Researcher: Which surface of the target does this binder cover?

Modeller: It covers the exposed side of several strands, with the neighbouring loops and helices, on adenosylcobinamide kinase from Deferribacter. The binder is a nanobody that uses its three CDR loops and part of its framework. All structures and outcomes here are computed, and none has been confirmed by experiment.

Researcher: The target sequence is: MVTLITGGIKSGKTDFASKLALKYTNRAYLATAEPIDEEMVKRINKHKAERGNLFHTLEEPIDIHKALKNSSVFEVILIDCMTTWLANLFHYKKDIEEYTTYLLQTISSLNFDIIIITNEVGFGVIPLDSMTRKYVDTLGILNQKIAALADKCFLLVAGIPIKIK

The starting nanobody, numbered sequentially rather than by an antibody scheme, is: QVQLQESGGGLVQAGGSLRLSCAASGSISSIDYGGWYRQAPGKEREFVAAIKWDGSTNYADSVKGRFTISRDNAKNTVYLQMNSLKPEDTAVYYCAVSPRPFGFDFYWGQGTQVTVSS

A model of the two together, with the target as the first chain:
């Protein structure tokens, strides 16, 4: 089963995703954040400590399809998040189409449940910078492709989940 | 590459105890994840117990209070102490291990039979 959770920044997506994952006994958390400076390292370590009793943590900023492959040891994997993952692909100049294809193929072939956190990108102003527009367009298209594969989709607004699929 | 050697299975009377061991060797400095799974005839493989990266543990409801998972990082070995065994615990038991530093590579043992007679 594939569940997509979207919404704005600080919308309660992570808390809701975690609550869904708590229905399973053996749980993993796939973190896509990269330790690029001391502030990010502190945030990553704080989040890892907060969930250590509840989830086994997998850390993979780029090759998330590989981290998902052969992970049937877990009943559920919570992926946090597509927003950061795509930003990593842009930063390291990865082939976006190739990597998103790998992810979608991997998601379609899994024999365990996944919960995917992403950001909603359709309600804001259009950015002036061309690279930022390309990123936002790409994330929007990725979210659509994931939603098409998903069995359930939720939009989080101010901590309140709205089932949209 | 990581190789797993399971041991400690066998036949035991209900109410008895067994201790399973899973020794990891090869490209491994320590155990990041250690888990035990079981598969009874005609059933799907099910989760039994895990010890996570920070040493915390979790258990299936059916084994809580009876089974204890542990690890010895000096020997790269995961243990499952099984007490108060029931006929329903009869299964092939598999260990799964993920090593440091390659924490998302998961390796499986070949399985060891546990049979609990009534």
């Amino acid at each position: 089963m594939v569940t997509l959770i979207t919404g704005g920044i600080k919308s309660g997506k992570t808390d809701f995703a975690s609550k869904l994952a708590l229905k399973y006994t053996n749980r993993a958390y796939l973190a896509t954040a990269e330790p690029i400076d001391e502030e990010m390292v502190k945030r990553i370590n704080k989040h890892k400590a907060e969930r250590g009793n509840l989830f086994h943590t997998l850390e993979e900023p780029i090759d998330i399809h590989k981290a998902l492959k052969n992970s049937s040891v877990f009943e559920v994997i919570l992926i946090d998040c597509m927003t950061t993952w795509l930003a990593n692909l842009f930063h390291y100049k990865k082939d976006i189409e190739e990597y998103t294809t790998y992810l979608l193929q991997t998601i379609s072939s899994l024999n365990f449940d996944i919960i995917i956190i992403t950001n909603e990108v359709g309600f804001g102003v259009i950015p002036l910078d061309s690279m930022t527009r390309k990123y936002v367009d790409t994330l929007g298209i990725l979210n659509q492709k994931i939603a098409a594969l998903a069995d359930k989709c939720f939009l989080l607004v101010a901590g309140i989940p709205i089932k949209i699929k | 590459q990581v190789q797993l050697q399971e041991s400690g299975g066998g036949l035991v009377q209900a109410g008895g105890s067994l201790r399973l061991s899973c020794a990891a060797s090869g490209s491994i400095s320590s155990i990041d994840y250690g888990g035990w799974y079981r598969q009874a005839p005609g059933k799907e493989r099910e989760f039994v117990a895990a010890i996570k990266w920070d040493g915390s543990t979790n258990y299936a409801d059916s084994v809580k209070g009876r089974f204890t998972i542990s690890r010895d990082n000096a020997k790269n070995t995961v243990y499952l102490q099984m007490n108060s065994l029931k006929p329903e615990d009869t299964a092939v038991y598999y260990c799964a291990v993920s090593p440091r530093p390659f924490g998302f590579d998961f390796y499986w043992g070949q399985g060891t039979q546990v049979t609990v007679s009534s």

How does a candidate with K52L/F106I fare?

Modeller: It ranks far lower than the start, with no reliable placement on the target. Binder K52 in CDR2 normally hydrogen-bonds to the backbone of target N53, while F106 in CDR3 lies against target L58, S71, V73 and F74. Leucine cannot make that side-chain bond and isoleucine offers less surface, so either change could be responsible.

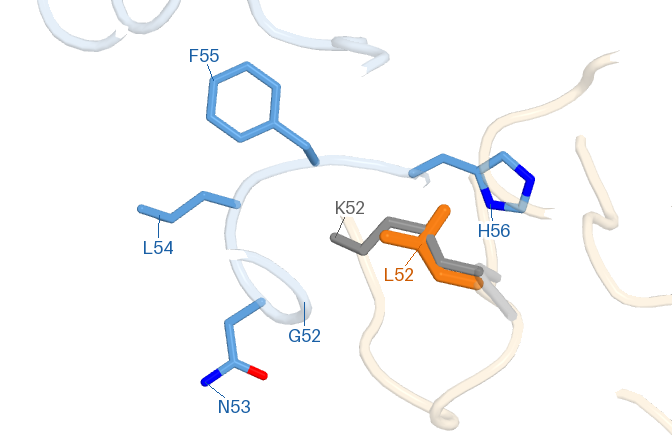
K52L overlaid on the earlier pose near target N53, F55 and H56, with the old side chain gray, the new one orange and target residues blue. These views use one predicted model apiece and draw its polar contacts as dashes; some don't hold up in repeat predictions, and the text doesn't count them.

Researcher: What about Y33F/F106V?

Modeller: Predicted affinity is far lower, and the complex is uncertain. Binder Y33 in CDR1 hydrogen-bonds to target N26 and rests against target H56, V73 and F74. The candidate removes its hydroxyl and shrinks F106, plausibly weakening the hold on that greasy patch from both sides.

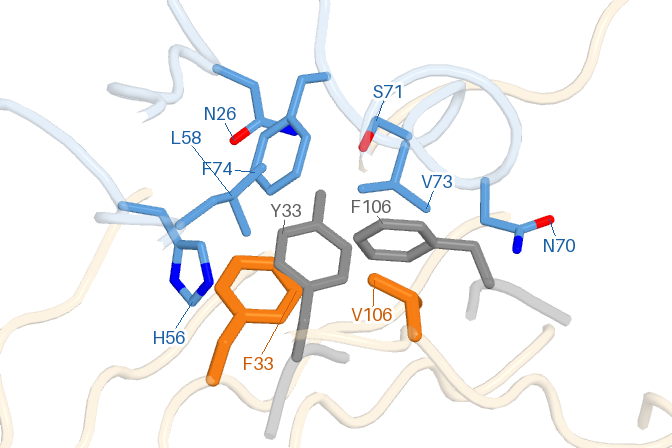
Y33F/F106V with target N26, H56, L58, V73 and F74.

Researcher: And D54E/Y59S, both in CDR2?

Modeller: The rank is essentially unchanged, so the start remains the working design. Binder E54 touches target G52 as the aspartate does, and binder position 59 only grazes target T25 either way. Binder W53 loses target K48 and H56, perhaps offset by binder N58 bonding to target N26 and binder F104 reaching target L58 and E59.

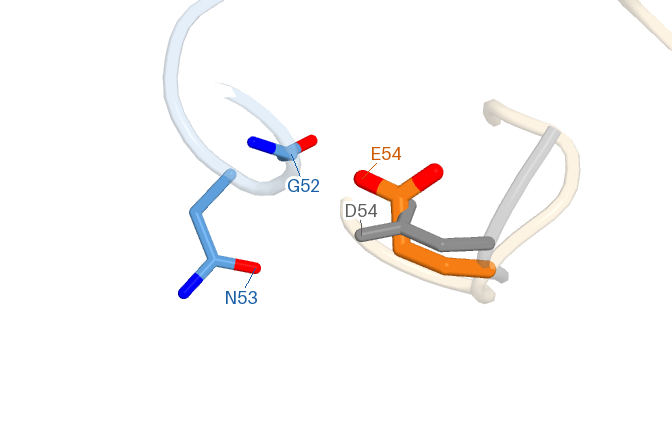
D54E beside target G52 and N53.

Researcher: What does Y33F/Y59N do?

Modeller: It is predicted to impair binding. Binder F33 keeps the ring contacts but loses the hydrogen bond to target N26. Binder N59 remains peripheral, and W53 again loses its contacts. Since that last loss also occurs in the neutral candidate, the missing hydroxyl is the likelier cause.

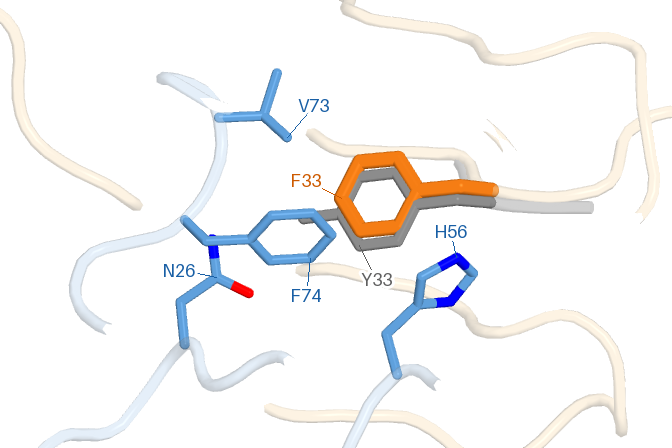
Y33F among target N26, H56, V73 and F74.

Researcher: How about D32Y/F104Y?

Modeller: This ranks higher and becomes the working design. In CDR3, binder F104 touches target K66 and A67 on a helix. Tyrosine keeps those, reaches target N70 and hydrogen-bonds to target E60, whose carboxylate suits a hydroxyl donor. In CDR1, binder Y32 gives up the aspartate's bond to target H56. Binder K52 also gains a bond to the backbone of target G52, while binder N58 loses its bond to target T25. Y104 looks like the source of the gain, but it is not isolated.

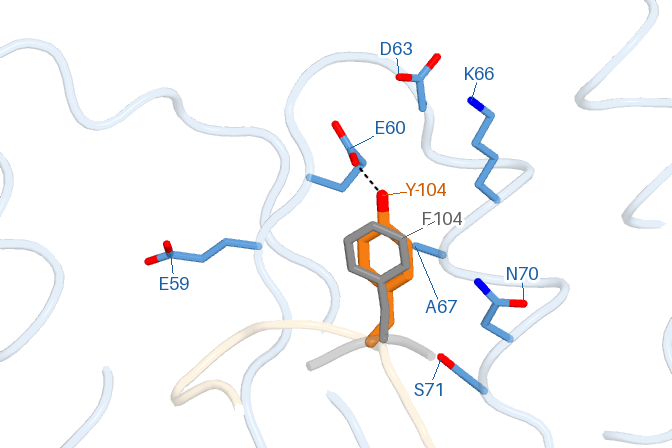
F104Y with target E60, K66, A67 and N70.

Researcher: What happens with A96W/F106Y?

Modeller: The rank drops sharply, and no convincing complex emerges. Binder A96, at the base of CDR3, only brushes target V73, and there may be no room for tryptophan. Binder Y106 would bring a polar group to a largely nonpolar patch.

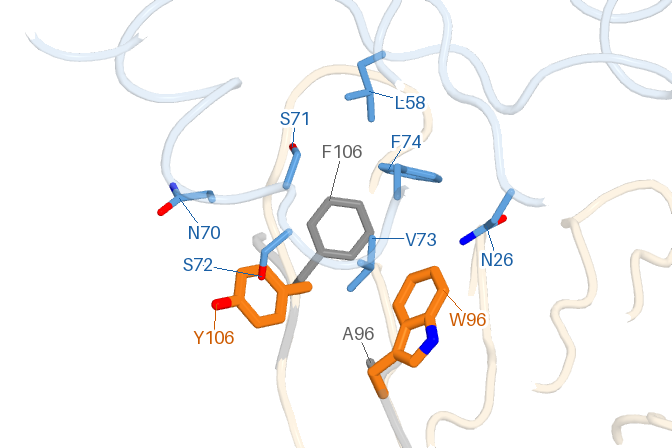
A96W/F106Y overlaid on the earlier pose near target L58, S71, V73 and F74.

Researcher: And Y33H/Y104W?

Modeller: Predicted affinity falls a long way, with the binder's position unresolved. Both replaced tyrosines combine ring contact with a hydrogen bond, Y33 to target N26 and Y104 to target E60. Histidine and tryptophan can donate bonds too, but probably not from the same spots.

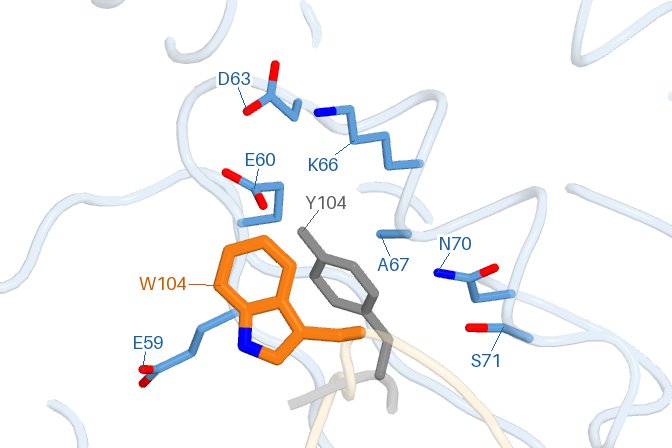
Y104W overlaid on the earlier pose near target E60, K66, A67 and N70.

Researcher: Where does K52Y/N58E land?

Modeller: It ranks far lower, without a dependable arrangement. The candidate removes the lysine that bonds to the backbone of target G52 and N53. It also puts a negative charge at binder position 58, in CDR2 at the fringe of target T25 and N26. The two effects cannot be separated here.

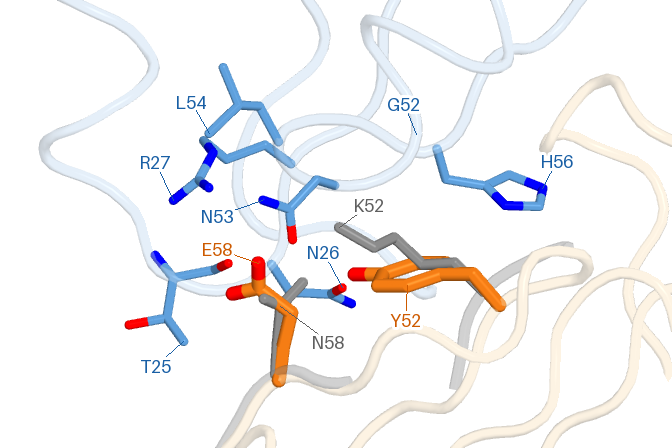
K52Y/N58E overlaid on the earlier pose near target T25, N26, G52 and N53.

Researcher: What of N58L/F106Y?

Modeller: This is predicted to impair binding severely, and the docking is again uncertain. Binder N58 has little contact to lose. F106Y recurs with a different partner, which suggests its hydroxyl is unwelcome near target V73 and F74, though the leucine may contribute.

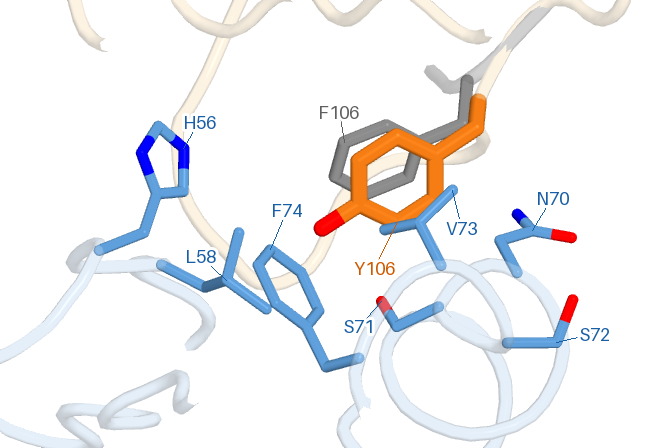
F106Y overlaid on the earlier pose near target L58, S71, V73 and F74.

Researcher: And F102L/Y104N, both in CDR3?

Modeller: Predicted affinity is much lower, with no settled placement. Binder F102 lies against target K48, T57 and E59, and its backbone hydrogen-bonds to that of target E59. Leucine could keep that bond but offers less surface, while binder N104 is probably too short to replace the tyrosine at target E60.

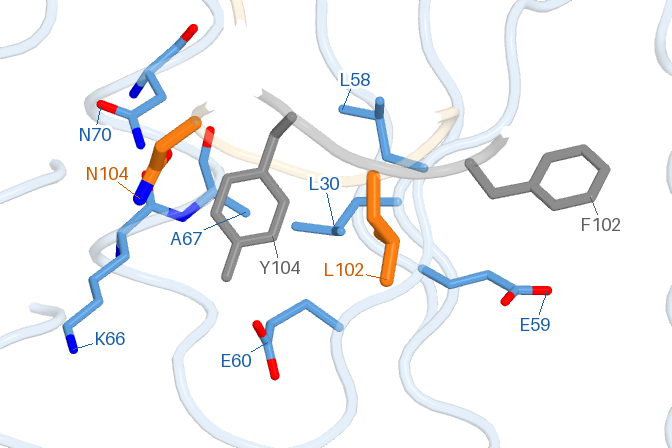
F102L/Y104N overlaid on the earlier pose near target E59, E60, K66 and A67.

Researcher: How does Y33F/S56A compare?

Modeller: It ranks lower. Binder F33 again keeps its ring contacts without the bond to target N26. In CDR2, binder A56 touches target N53 but loses the serine's bond to the backbone of target G52, and binder K52 loses its bond there too. Either polar site could account for the drop.

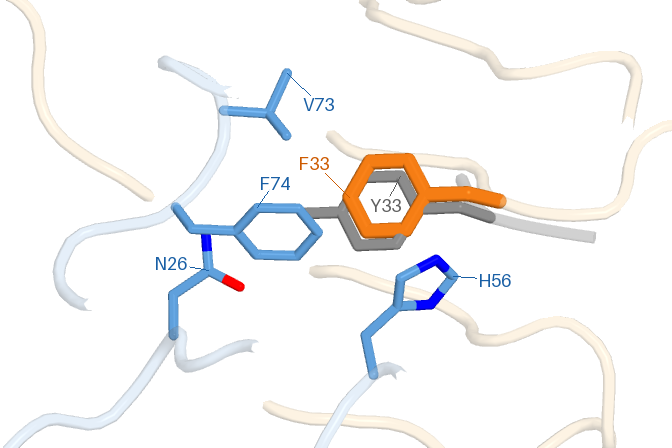
Y33F beside target N26, H56, V73 and F74.

Researcher: What about Y59K/Y104F?

Modeller: The candidate ranks far lower and lacks a trustworthy complex. Binder F104 forfeits the hydroxyl that can bond to target E60, and binder K59 adds charge at the margin near target T25. The start docks with F104, however, so the contacts do not explain a drop this large.

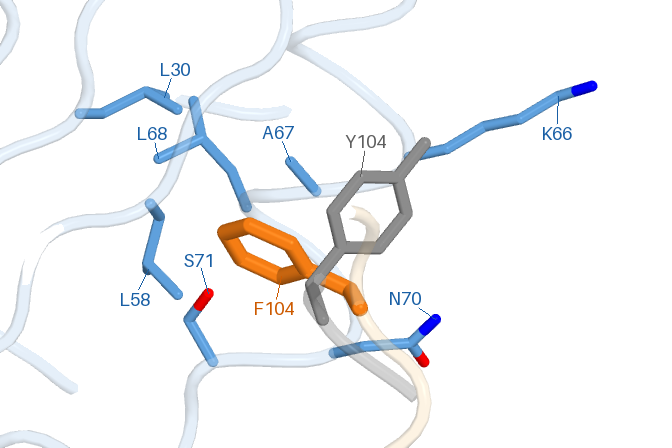
Y104F overlaid on the earlier pose near target K66, A67 and N70.

Researcher: And Y59L/G103N?

Modeller: Predicted affinity drops steeply, with no clear docking position. Binder Y59 only skims target T25, and binder G103 only skims target L58, so contacts say little. Glycine may permit a CDR3 bend that positions the flanking F102 and Y104.

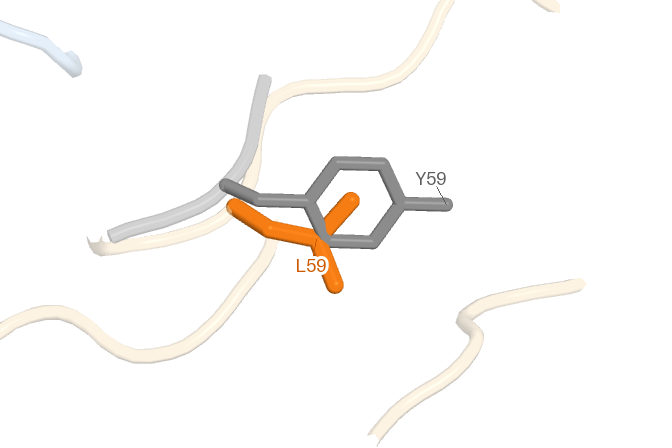
Y59L overlaid on the earlier pose, with no target residue close enough to draw.

Researcher: What does K52Y/W53F do?

Modeller: It is predicted to improve binding, and both changes enter the working design. Binder Y52 stays against target H56 and trades the lysine's backbone bonds for a bond to target N26. Binder F53 also keeps target H56, but shifts from target K48 and A49 to I44, a natural partner for a nonpolar ring. Binder N58 regains its bond to target T25, while binder F102 loses target K48. The earlier drop with K52Y therefore seems to reflect N58E or the absence of F53.

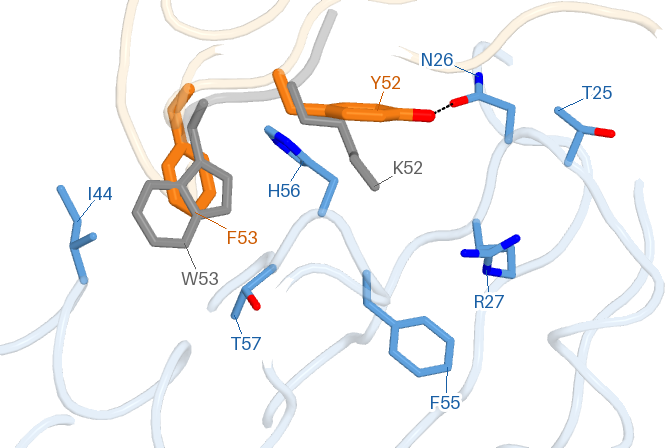
K52Y/W53F with target N26, I44, F55 and H56.

Researcher: How about S56G/N58V?

Modeller: Predicted affinity is higher, and this becomes the working design. Binder S56 has no consistent contact by now, and glycine merely brushes target N53. Binder V58 stays against target T25 without the asparagine's bond, and framework F47 loses target E75. Meanwhile binder Y52 gains contact with target L54 and F55 and bonds to the backbone of target R27. Together the changes may let CDR2 seat more closely.

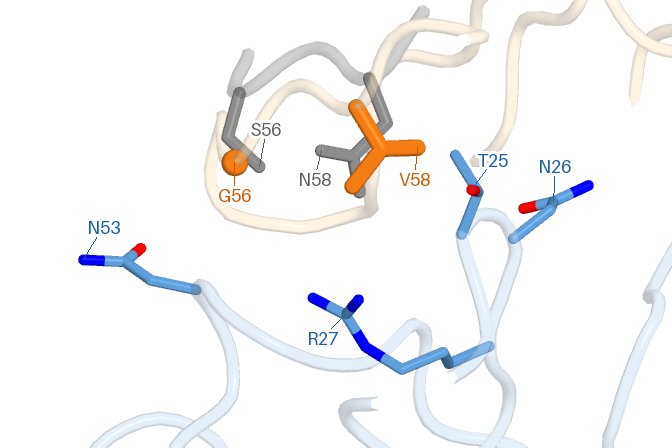
S56G/N58V near target T25, N26, R27 and N53.

Researcher: And Y32D/G56S?

Modeller: It ranks far lower, with no credible placement. Binder Y32 and G56 only graze target H56 and N53 respectively, and both replacements are starting residues. Contacts do not explain this, but the remodelled CDR2 may depend on the glycine or the neighbouring loop's tyrosine.

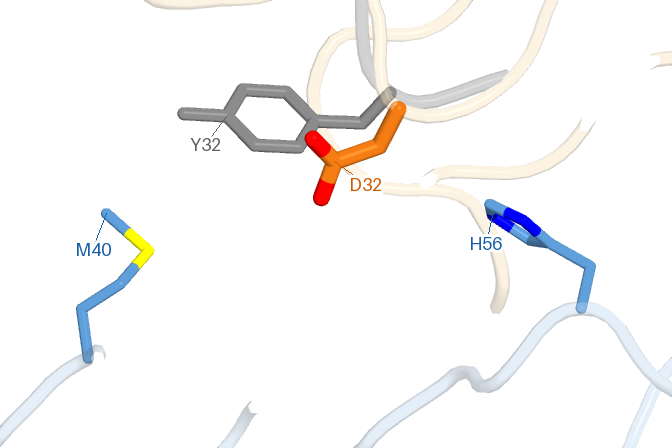
Y32D overlaid on the earlier pose near target M40 and H56.

Researcher: Which design is best overall?

Modeller: The one carrying D32Y/K52Y/W53F/S56G/N58V/F104Y, which ranks far higher than the start and has a confidently predicted interface. Its sequence is: QVQLQESGGGLVQAGGSLRLSCAASGSISSIYYGGWYRQAPGKEREFVAAIYFDGGTVYADSVKGRFTISRDNAKNTVYLQMNSLKPEDTAVYYCAVSPRPFGYDFYWGQGTQVTVSS

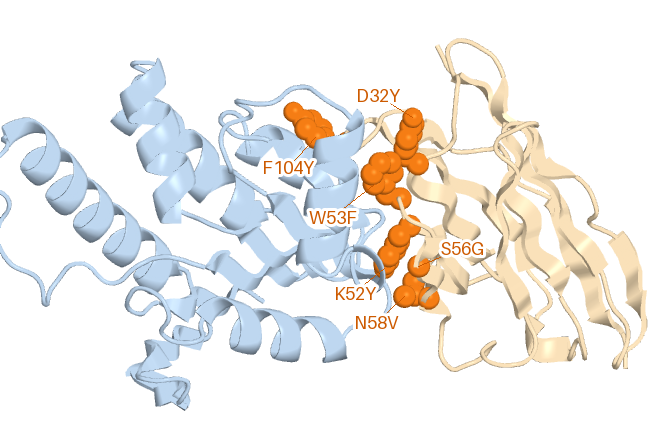
The final complex, with the target pale blue, the binder pale orange and side chains that differ from the start as orange spheres.

Researcher: What does this target want from a binder?

Modeller: The predictions favor aromatic rings, with hydroxyls where a polar partner waits. Binder Y33, Y52 and framework Y37 converge on target N26, and binder Y104 bonds to target E60. Target V73 and F74 suit the plain ring of binder F106, with framework W108 also covering V73. Binder F53 meets target I44 and H47, and binder F102 lies along target T57 to E59. Glycine at binder position 56 and a compact valine at 58 are favored together, alongside Y32.

Because changes come in pairs, individual credit is uncertain. Still, the predictions argue against losing the hydroxyl of Y33 or Y104, shrinking F106 or making it polar, and adding bulk at A96 or G103. They also advise against assuming that a binder residue with little contact is free to change.